# Side-chain swaps in a nanobody against a PncC family amidohydrolase

The target was an amidohydrolase of the PncC family. Its site was a largely helical surface, bordered by a strand and the C-terminal tail, and the binder was a nanobody (VHH). Nothing was measured: all structures and outcomes came from a structure prediction model.

Target sequence: MEWLKEISRYLIDRRLKLASAESCTAGLIVSELASIPGSGQALDCGLVVYSPEAKNRYLAVSYETIERYGLTCEATSREMALGALDNNDADVAIANTGIAGPDSHEGIPVGTVCFAWAFRHEGKKYLYSETRRFSGDRNEVRLAAAHHALARLVPLHRGVLEGKAPPL

Starting nanobody: EVQLVESGGGLVQAGGSLRLSCVASGISSLTDYLAWYRQPPGNERDWVATISGSSTYYADSVKGRFTVSRDNAKNTLYLQMNSLEPEDTATYYCWDYIRQIWGQGTLVTVSS

Predicted complex (target, then binder):
């Protein structure tokens, strides 16, 4: 996969370390990037956190955020990404929560995945979040979500370097 | 829904001190990821300070003079501002990174 090689090269060339905080993708973000030889230089860790308790324990996601906004929302994804960035040796963190199917939850359509990307640059933090809906069965949704999370990484990081977003 | 409410602004002479507060409305708690911004008259909002878990970060223009802190028992974010200069005159806003909401602001005026 040529586009994964480009992401791996981008991170290695800039000495950036990636951490992930994954729910429905269940480690696919790190697994897909790790398929590229040498990508281990750019990987810190992948955290797979399903339960609210695991999100709180490992990522400091607050129970109030989950109670007020739910598990599948950008607020929860944002807190997951910031937790992954802060609690690990990482310059880039990718997080997601979502409804891969076959059943919907909380009135949210199947295929809905909330993402967040957190970056550390020159001592400041930058945060993006996004919600997408993917077609297909459970595993097609999970893989598409993992690929989307990775594909957004380089453009968003370039935006940080170009001063297009204030520190968060 | 949740609103952030700043207080503690006012008129102060150069060299003076002021402490700003920010609370969440209702029964909500402040999140662990908060910042202060300021908007000088006729200018854009500028980042001032961030508190992120136990870590704090400051803009160069305020480093050593301003301190961001949080009192968990009172669920309150603070900005202690010392050695104030006329250039610190601005409306000060708190920002919640998780909820992505701004407070309504509190005006600080520093006179010479």
């Amino acid at each position: 996969m040529e586009w994964l090689k480009e992401i791996s090269r981008y991170l290695i060339d800039r000495r950036l370390k990636l951490a992930s905080a994954e729910s429905c993708t269940a480690g696919l973000i790190v697994s897909e990037l790790a398929s590229i030889p040498g990508s281990g230089q750019a990987l810190d860790c992948g955290l797979v956190v399903y339960s609210p308790e695991a999100k709180n324990r490992y990522l400091a996601v607050s129970y109030e955020t989950i109670e007020r906004y739910g598990l599948t929302c950008e607020a929860t994804s944002r807190e997951m990404a910031l937790g992954a960035l802060d609690n690990n040796d990482a310059d880039v963190a990718i997080a997601n929560t979502g409804i891969a199917g076959p059943d919907s939850h909380e009135g949210i359509p199947v295929g809905t995945v909330c993402f967040a990307w957190a970056f550390r640059h020159e001592g400041k933090k930058y945060l993006y979040s996004e919600t997408r809906r993917f077609s297909g069965d459970r595993n097609e949704v999970r893989l598409a979500a993992a690929h989307h999370a990775l594909a957004r990484l380089v453009p968003l990081h370039r935006g940080v370097l170009e001063g297009k977003a204030p520190p968060l | 829904e949740v609103q952030l409410v700043e207080s503690g602004g006012g008129l102060v002479q150069a060299g003076g001190s002021l402490r700003l507060s920010c609370v969440a409305s209702g029964i909500s708690s402040l999140t662990d990821y908060l910042a202060w911004y300021r908007q000088p008259p006729g200018n854009e909002r500028d980042w001032v300070a961030t508190i992120s878990g136990s870590s704090t970060y400051y803009a160069d223009s305020v480093k050593g003079r301003f301190t961001v802190s949080r009192d968990n028992a009172k669920n309150t974010l603070y900005l202690q501002m010392n050695s104030l200069e006329p250039e610190d005159t601005a409306t000060y806003y708190c920002w919640d990174y998780i909820r992505q909401i701004w407070g309504q602001g509190t005006l600080v005026t520093v006179s010479s």

Residues were numbered sequentially along each chain, not by an antibody scheme. In the starting model, the nanobody's first binding loop, CDR1, reached target Glu64 and Arg68 at one end and Leu82 and Asp86 at the other. CDR2 met the strand at target Lys125, and CDR3 lay across the helices near target Tyr69 and Arg78. Each candidate was made from the best design so far, called the template, and compared with it.

## The strand and the helix around target Glu64

Ser52Gly, in CDR2, scored below the starting template. The serine had formed a hydrogen bond with target Lys125, and with glycine the nanobody could not be placed reliably. Loss of the hydroxyl or a more flexible loop may have been responsible, but the uncertain model could not settle this. Ser52 stayed.

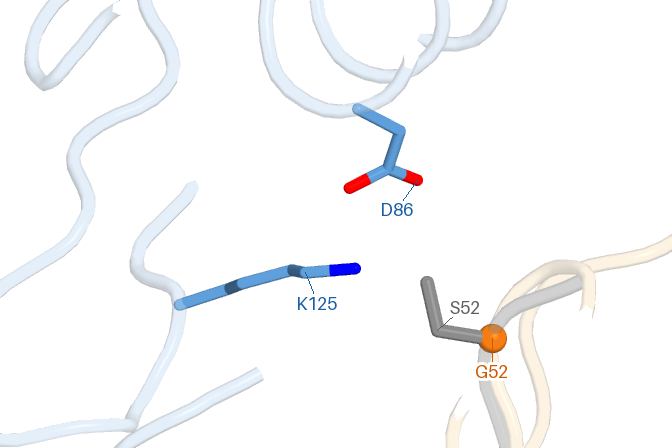
Ser52Gly laid onto the template's pose, with the old side chain in gray, the new residue in orange and target Asp86 and Lys125 in blue. Here and below, any dashes link polar atoms that lie close in one sampled model; the text counts only contacts that most of the models share.

Arg99Tyr, in CDR3, was predicted to bind better. The arginine had made a salt bridge with target Glu64 and touched Tyr69, but it also sat close to the positive charge of target Arg68. Tyrosine donated or accepted a hydrogen bond at target Thr65 and rested against Thr65, Tyr69 and Ala75. A neutral ring with a polar tip apparently suited this patch well enough to outweigh the lost salt bridge.

Contacts shifted elsewhere too. Binder Gly26 and Ser28 gained backbone hydrogen bonds to target Arg68 and Glu64, respectively, and binder Ile27 came against Glu64. The nanobody lost the bond from its Ser28 to Arg68, the backbone bond from its Ser29 to Glu64 and the packing of its Ile98 against Arg78. Tyr99 was carried forward.

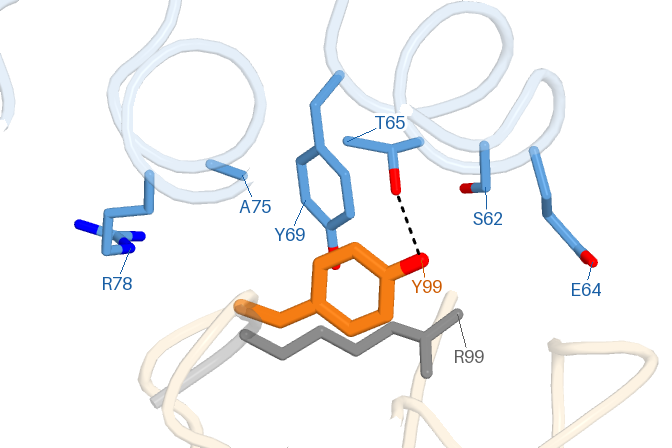
Arg99Tyr among target Ser62, Glu64, Thr65, Tyr69, Ala75 and Arg78.

Ser28Thr, in CDR1, scored about level with the template. Threonine kept serine's backbone and side-chain hydrogen bonds to target Glu64 and added some packing against that residue. The shared hydroxyl seemed to do the same job in both, and the extra methyl group brought no clear benefit. The swap was not kept.

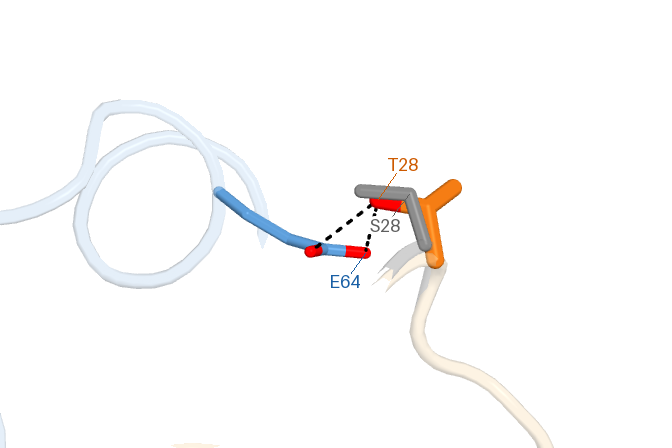
Ser28Thr beside target Glu64.

At the next CDR1 position, Ser29Lys was superior by the score. In the template the serine only grazed target Glu64, and lysine did no more, so direct contacts did not explain the gain. A longer-range attraction between the positive lysine and the glutamate was possible, although no salt bridge appeared. This candidate became the template, carrying Ser29Lys/Arg99Tyr.

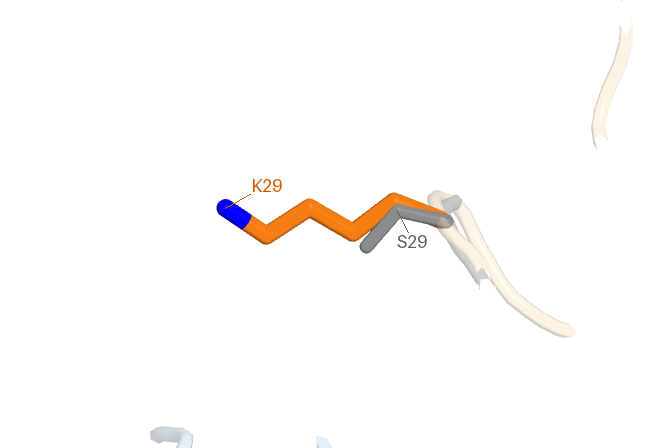
Ser29Lys, with no target residue near enough to be drawn.

Ser28Thr, now made alongside Lys29, left the score essentially unchanged. Both serine and threonine held target Glu64 through backbone and side chain, this time without added packing. The position thus appeared to accept either small hydroxyl residue, whether its neighbour was serine or lysine. Ser28 remained.

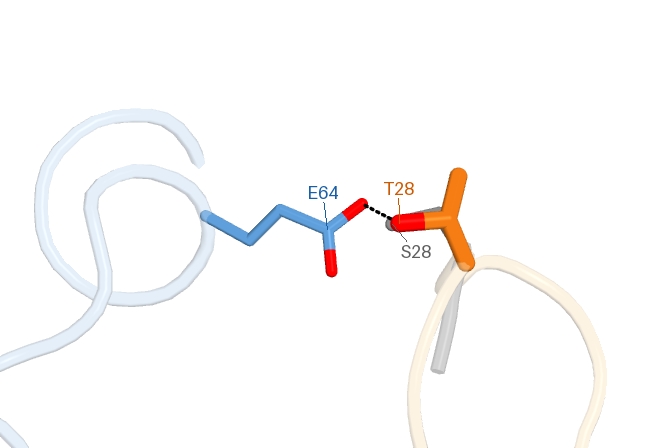
Ser28Thr in the Lys29 template, shown with target Glu64.

## The helical face, the strand and the tail

Tyr99Leu was predicted to bind worse than the template. Leucine still touched target Tyr69, but it lost the hydrogen bond to Thr65 and the packing against Thr65 and Ala75. Hydrophobic character alone seemed insufficient at this CDR3 position, since the shorter side chain covered only part of the patch. Tyr99 was retained.

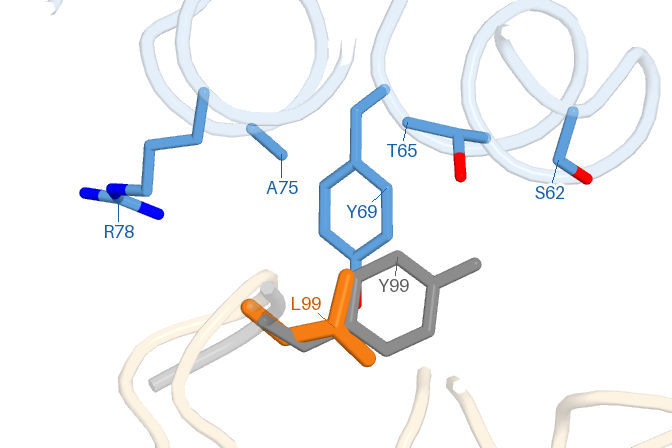
Tyr99Leu with target Ser62, Thr65, Tyr69, Ala75 and Arg78.

In CDR2, Tyr57Ser scored on a par with the template. The tyrosine had made a hydrogen bond to the backbone of target Gly123 and leaned on Lys124 and Leu168. Serine gave these up and bonded to the backbone of Leu168, at the end of the target chain. Binder Ile98 also gained contact with target Ala75 and Arg78, while binder Tyr33 lost contact with Leu168. The gains and losses may have cancelled, and the template kept Tyr57.

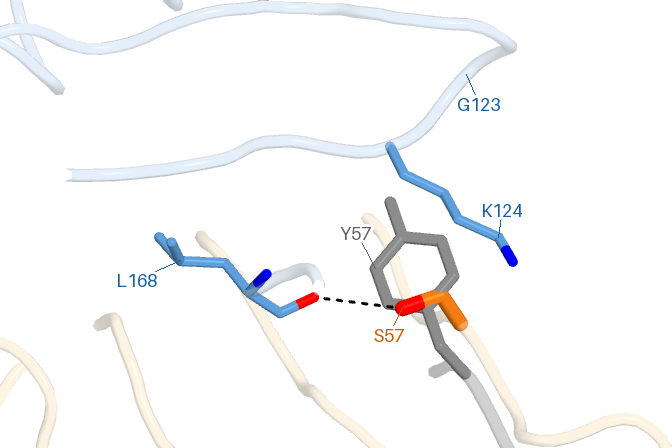
Tyr57Ser near target Gly123, Lys124 and Leu168.

## Around target Arg78 and Arg68

Gln100Arg, in CDR3, scored far below the template and was dropped. The glutamine had lain against target Arg78, whereas the candidate gave no trustworthy arrangement of the complex. Placing one arginine beside another could have caused repulsion or crowding, or the damage could have come simply from removing a well-fitting glutamine.

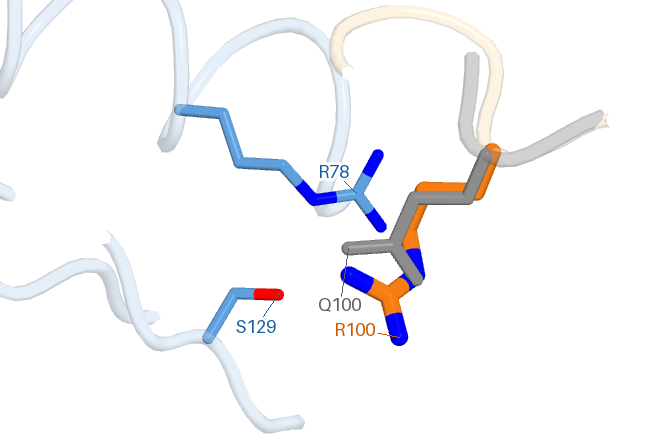
Gln100Arg laid onto the template's pose, with target Arg78 and Ser129.

The CDR1 swap Gly26Trp was inferior by the score. The backbone hydrogen bond to target Arg68 survived, the indole ring found no target contact of its own, and binder Ile98 gained contact with target Ala75. These contacts did not account for the decline. Glycine allows backbone shapes that are costly for other residues, so strain in the loop was one possibility. Gly26 stayed.

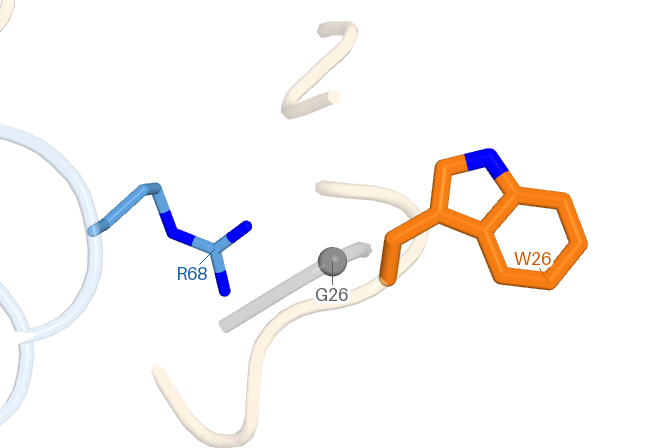
Gly26Trp next to target Arg68.

With Gln100Val, predicted binding was far worse. Where glutamine had rested on target Arg78, valine left the nanobody without a dependable placement. Because valine is uncharged, repulsion could not explain both results at this position. A reading that fitted both was that the site favored glutamine's combination of moderate length and a neutral, polar end. The template was unchanged.

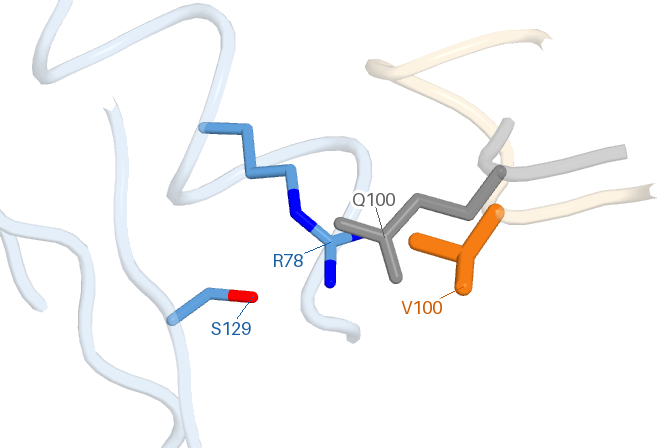
Gln100Val with target Arg78 and Ser129.

## The patches at target Asp86 and Thr65

Tyr33Asp, in CDR1, was far inferior by the score. The tyrosine had set its ring against target Leu82 and Leu168 and formed a hydrogen bond with Asp86. With aspartate, the model of the complex was too uncertain to read. The swap removed the ring and would have brought a negative charge toward Asp86, and either could have hurt. It was discarded.

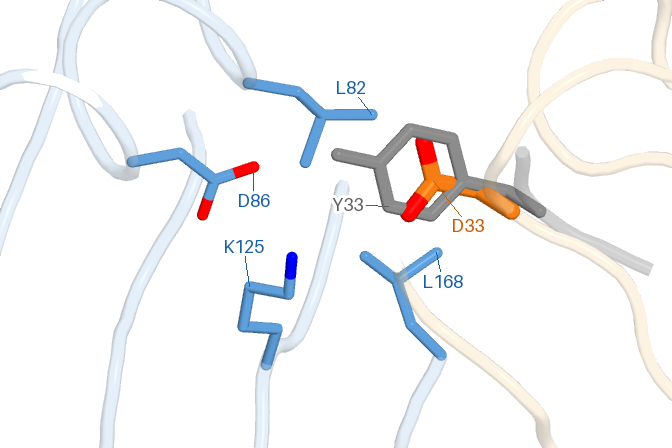
Tyr33Asp among target Leu82, Asp86, Lys125 and Leu168.

Tyr99Arg, which restored the starting residue while keeping Lys29, scored below the template. Arginine recovered its salt bridge with target Glu64 and still touched Tyr69, but it again lay near the like charge of Arg68 and lacked the contacts with Thr65 and Ala75.

Elsewhere, binder Val2 and Ser28 engaged target Arg68, and binder Thr50 bonded to the backbone of target Leu168. The backbone bonds from binder Gly26 and Ser28 to the target disappeared, as did the contact between binder Tyr33 and Leu168. The preference for tyrosine therefore held with either residue at position 29, and Tyr99 stayed.

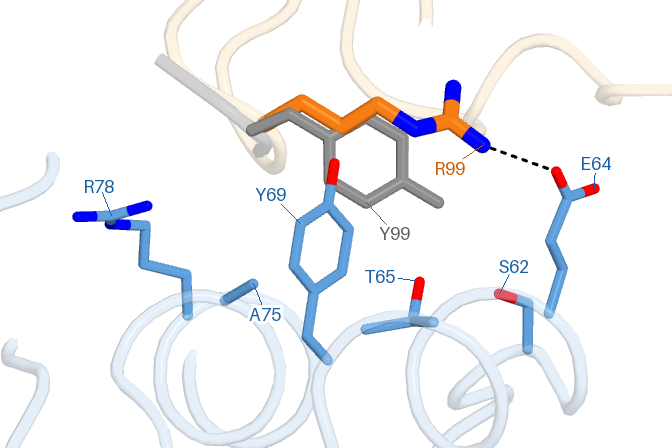
Tyr99Arg with target Ser62, Glu64, Thr65, Tyr69, Ala75 and Arg78.

Tyr33Met was predicted to bind far worse and was not kept. No reliable complex emerged to show what replaced tyrosine's contacts with target Leu82, Leu168 and Asp86. Methionine is neutral and usually sits well among leucines, so the result suggested that the position needed more than a hydrophobic side chain. Like aspartate, it lacked a flat, rigid ring.

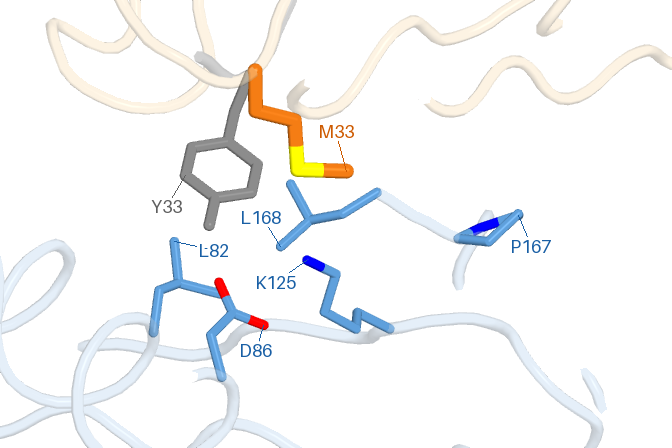
Tyr33Met laid onto the template's pose, with target Leu82, Asp86, Lys125, Pro167 and Leu168.

By the score, Tyr99Ile was inferior to the template. Isoleucine, like leucine, reached only target Tyr69 and left Thr65 and Ala75. The neighbouring binder Ile98 picked up contact with Ala75, which evidently did not compensate. Arginine, leucine and isoleucine all touched Tyr69, so tyrosine's advantage probably lay in its wider coverage and its hydrogen bond to Thr65, though no candidate separated these. The swap was set aside.

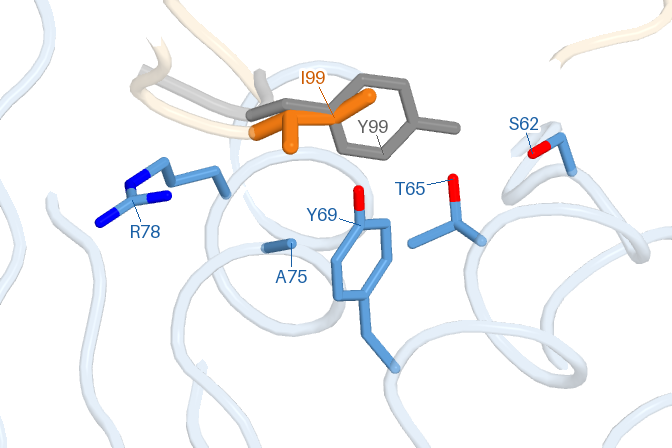
Tyr99Ile beside target Ser62, Thr65, Tyr69, Ala75 and Arg78.

Tyr33Phe scored below the template, though less severely than aspartate or methionine had. Phenylalanine preserved the packing against target Leu82 and Leu168 and lost the hydrogen bond to Asp86. Since it differs from tyrosine only by the hydroxyl, this candidate isolated that group's contribution. The series suggested that the ring was needed to seat the nanobody and that the hydroxyl added to the predicted binding. Tyr33 was retained.

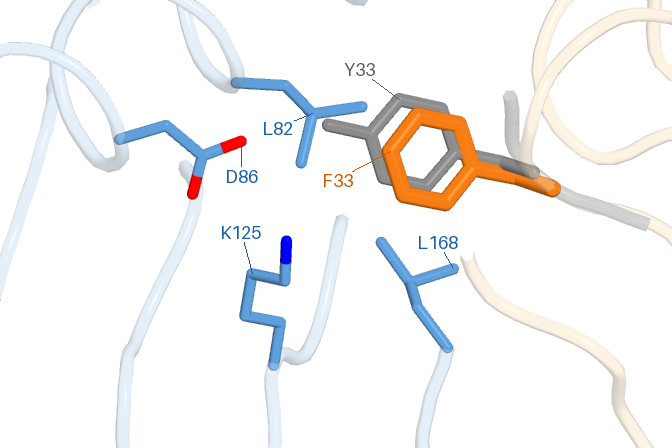
Tyr33Phe with target Leu82, Asp86, Lys125 and Leu168.

## Between target Lys124 and the C-terminus

Tyr57Arg, in CDR2, scored far above the template and was adopted. Arginine gave up tyrosine's hydrogen bond to the backbone of target Gly123 and its packing against Leu168. It lay along target Lys124 and Pro167 and bonded to the Leu168 backbone, despite the nearby positive charge of Lys124. Binder Ser52 gained a backbone hydrogen bond to target Lys125, and binder Ile98 gained contact with target Ala75 and Arg78. Binder Tyr33 lost touch with Leu168, and binder Tyr97 lost a hydrogen bond to the Pro167 backbone.

Serine at position 57 had produced the Leu168 bond and the same Ile98 contacts without a gain, so those alone were unlikely to be the cause. Arginine differed in spanning Lys124 and Pro167 while making that bond, and in the added bond at binder Ser52. Its charge may also have suited the end of the target chain, where a free carboxylate would lie, but that remained an inference.

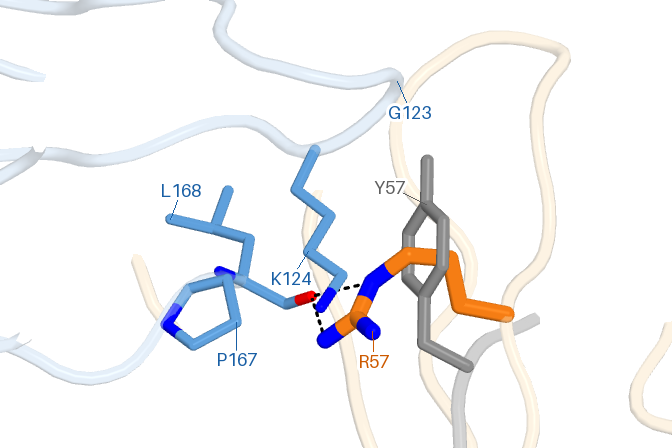
Tyr57Arg among target Gly123, Lys124, Pro167 and Leu168.

## The whole interface

The best design was Ser29Lys/Tyr57Arg/Arg99Tyr. It was predicted to bind far better than the starting nanobody, and its interface was modelled with confidence.

Final nanobody: EVQLVESGGGLVQAGGSLRLSCVASGISKLTDYLAWYRQPPGNERDWVATISGSSTRYADSVKGRFTVSRDNAKNTLYLQMNSLEPEDTATYYCWDYIYQIWGQGTLVTVSS

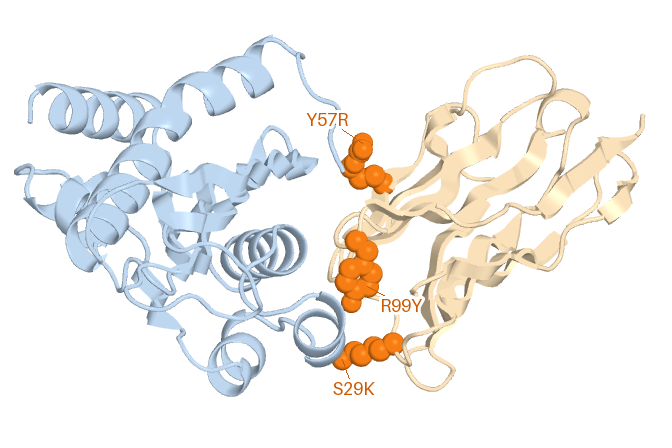
The whole final complex, with the target in pale blue, the nanobody in pale orange and the side chains changed by Ser29Lys/Tyr57Arg/Arg99Tyr as orange spheres.

On this target's helices, the predictions favored aromatic rings with a hydroxyl tip: binder Tyr33 against target Leu82 and Asp86, and binder Tyr99 against target Thr65, Tyr69 and Ala75. Around target Arg78 they favored glutamine at binder position 100, beside Ile98, which made contact but was never varied. At the strand and tail they favored a long, positive arginine at binder position 57 and a serine at 52 bonding to target Lys125. Near target Glu64 and Arg68, the preferred binder residues were glycine at 26, serine or threonine at 28, and lysine at 29, although contacts did not explain the lysine's benefit.

The swaps most strongly disfavored were aspartate or methionine at 33 and arginine or valine at 100. Smaller but clear predicted losses came from phenylalanine at 33, arginine or a branched aliphatic residue at 99, glycine at 52 and tryptophan at 26. A nearby like charge was not enough to rule out a residue: arginine was disfavored at 99 and strongly favored at 57, so each side chain had to be weighed by everything it touched.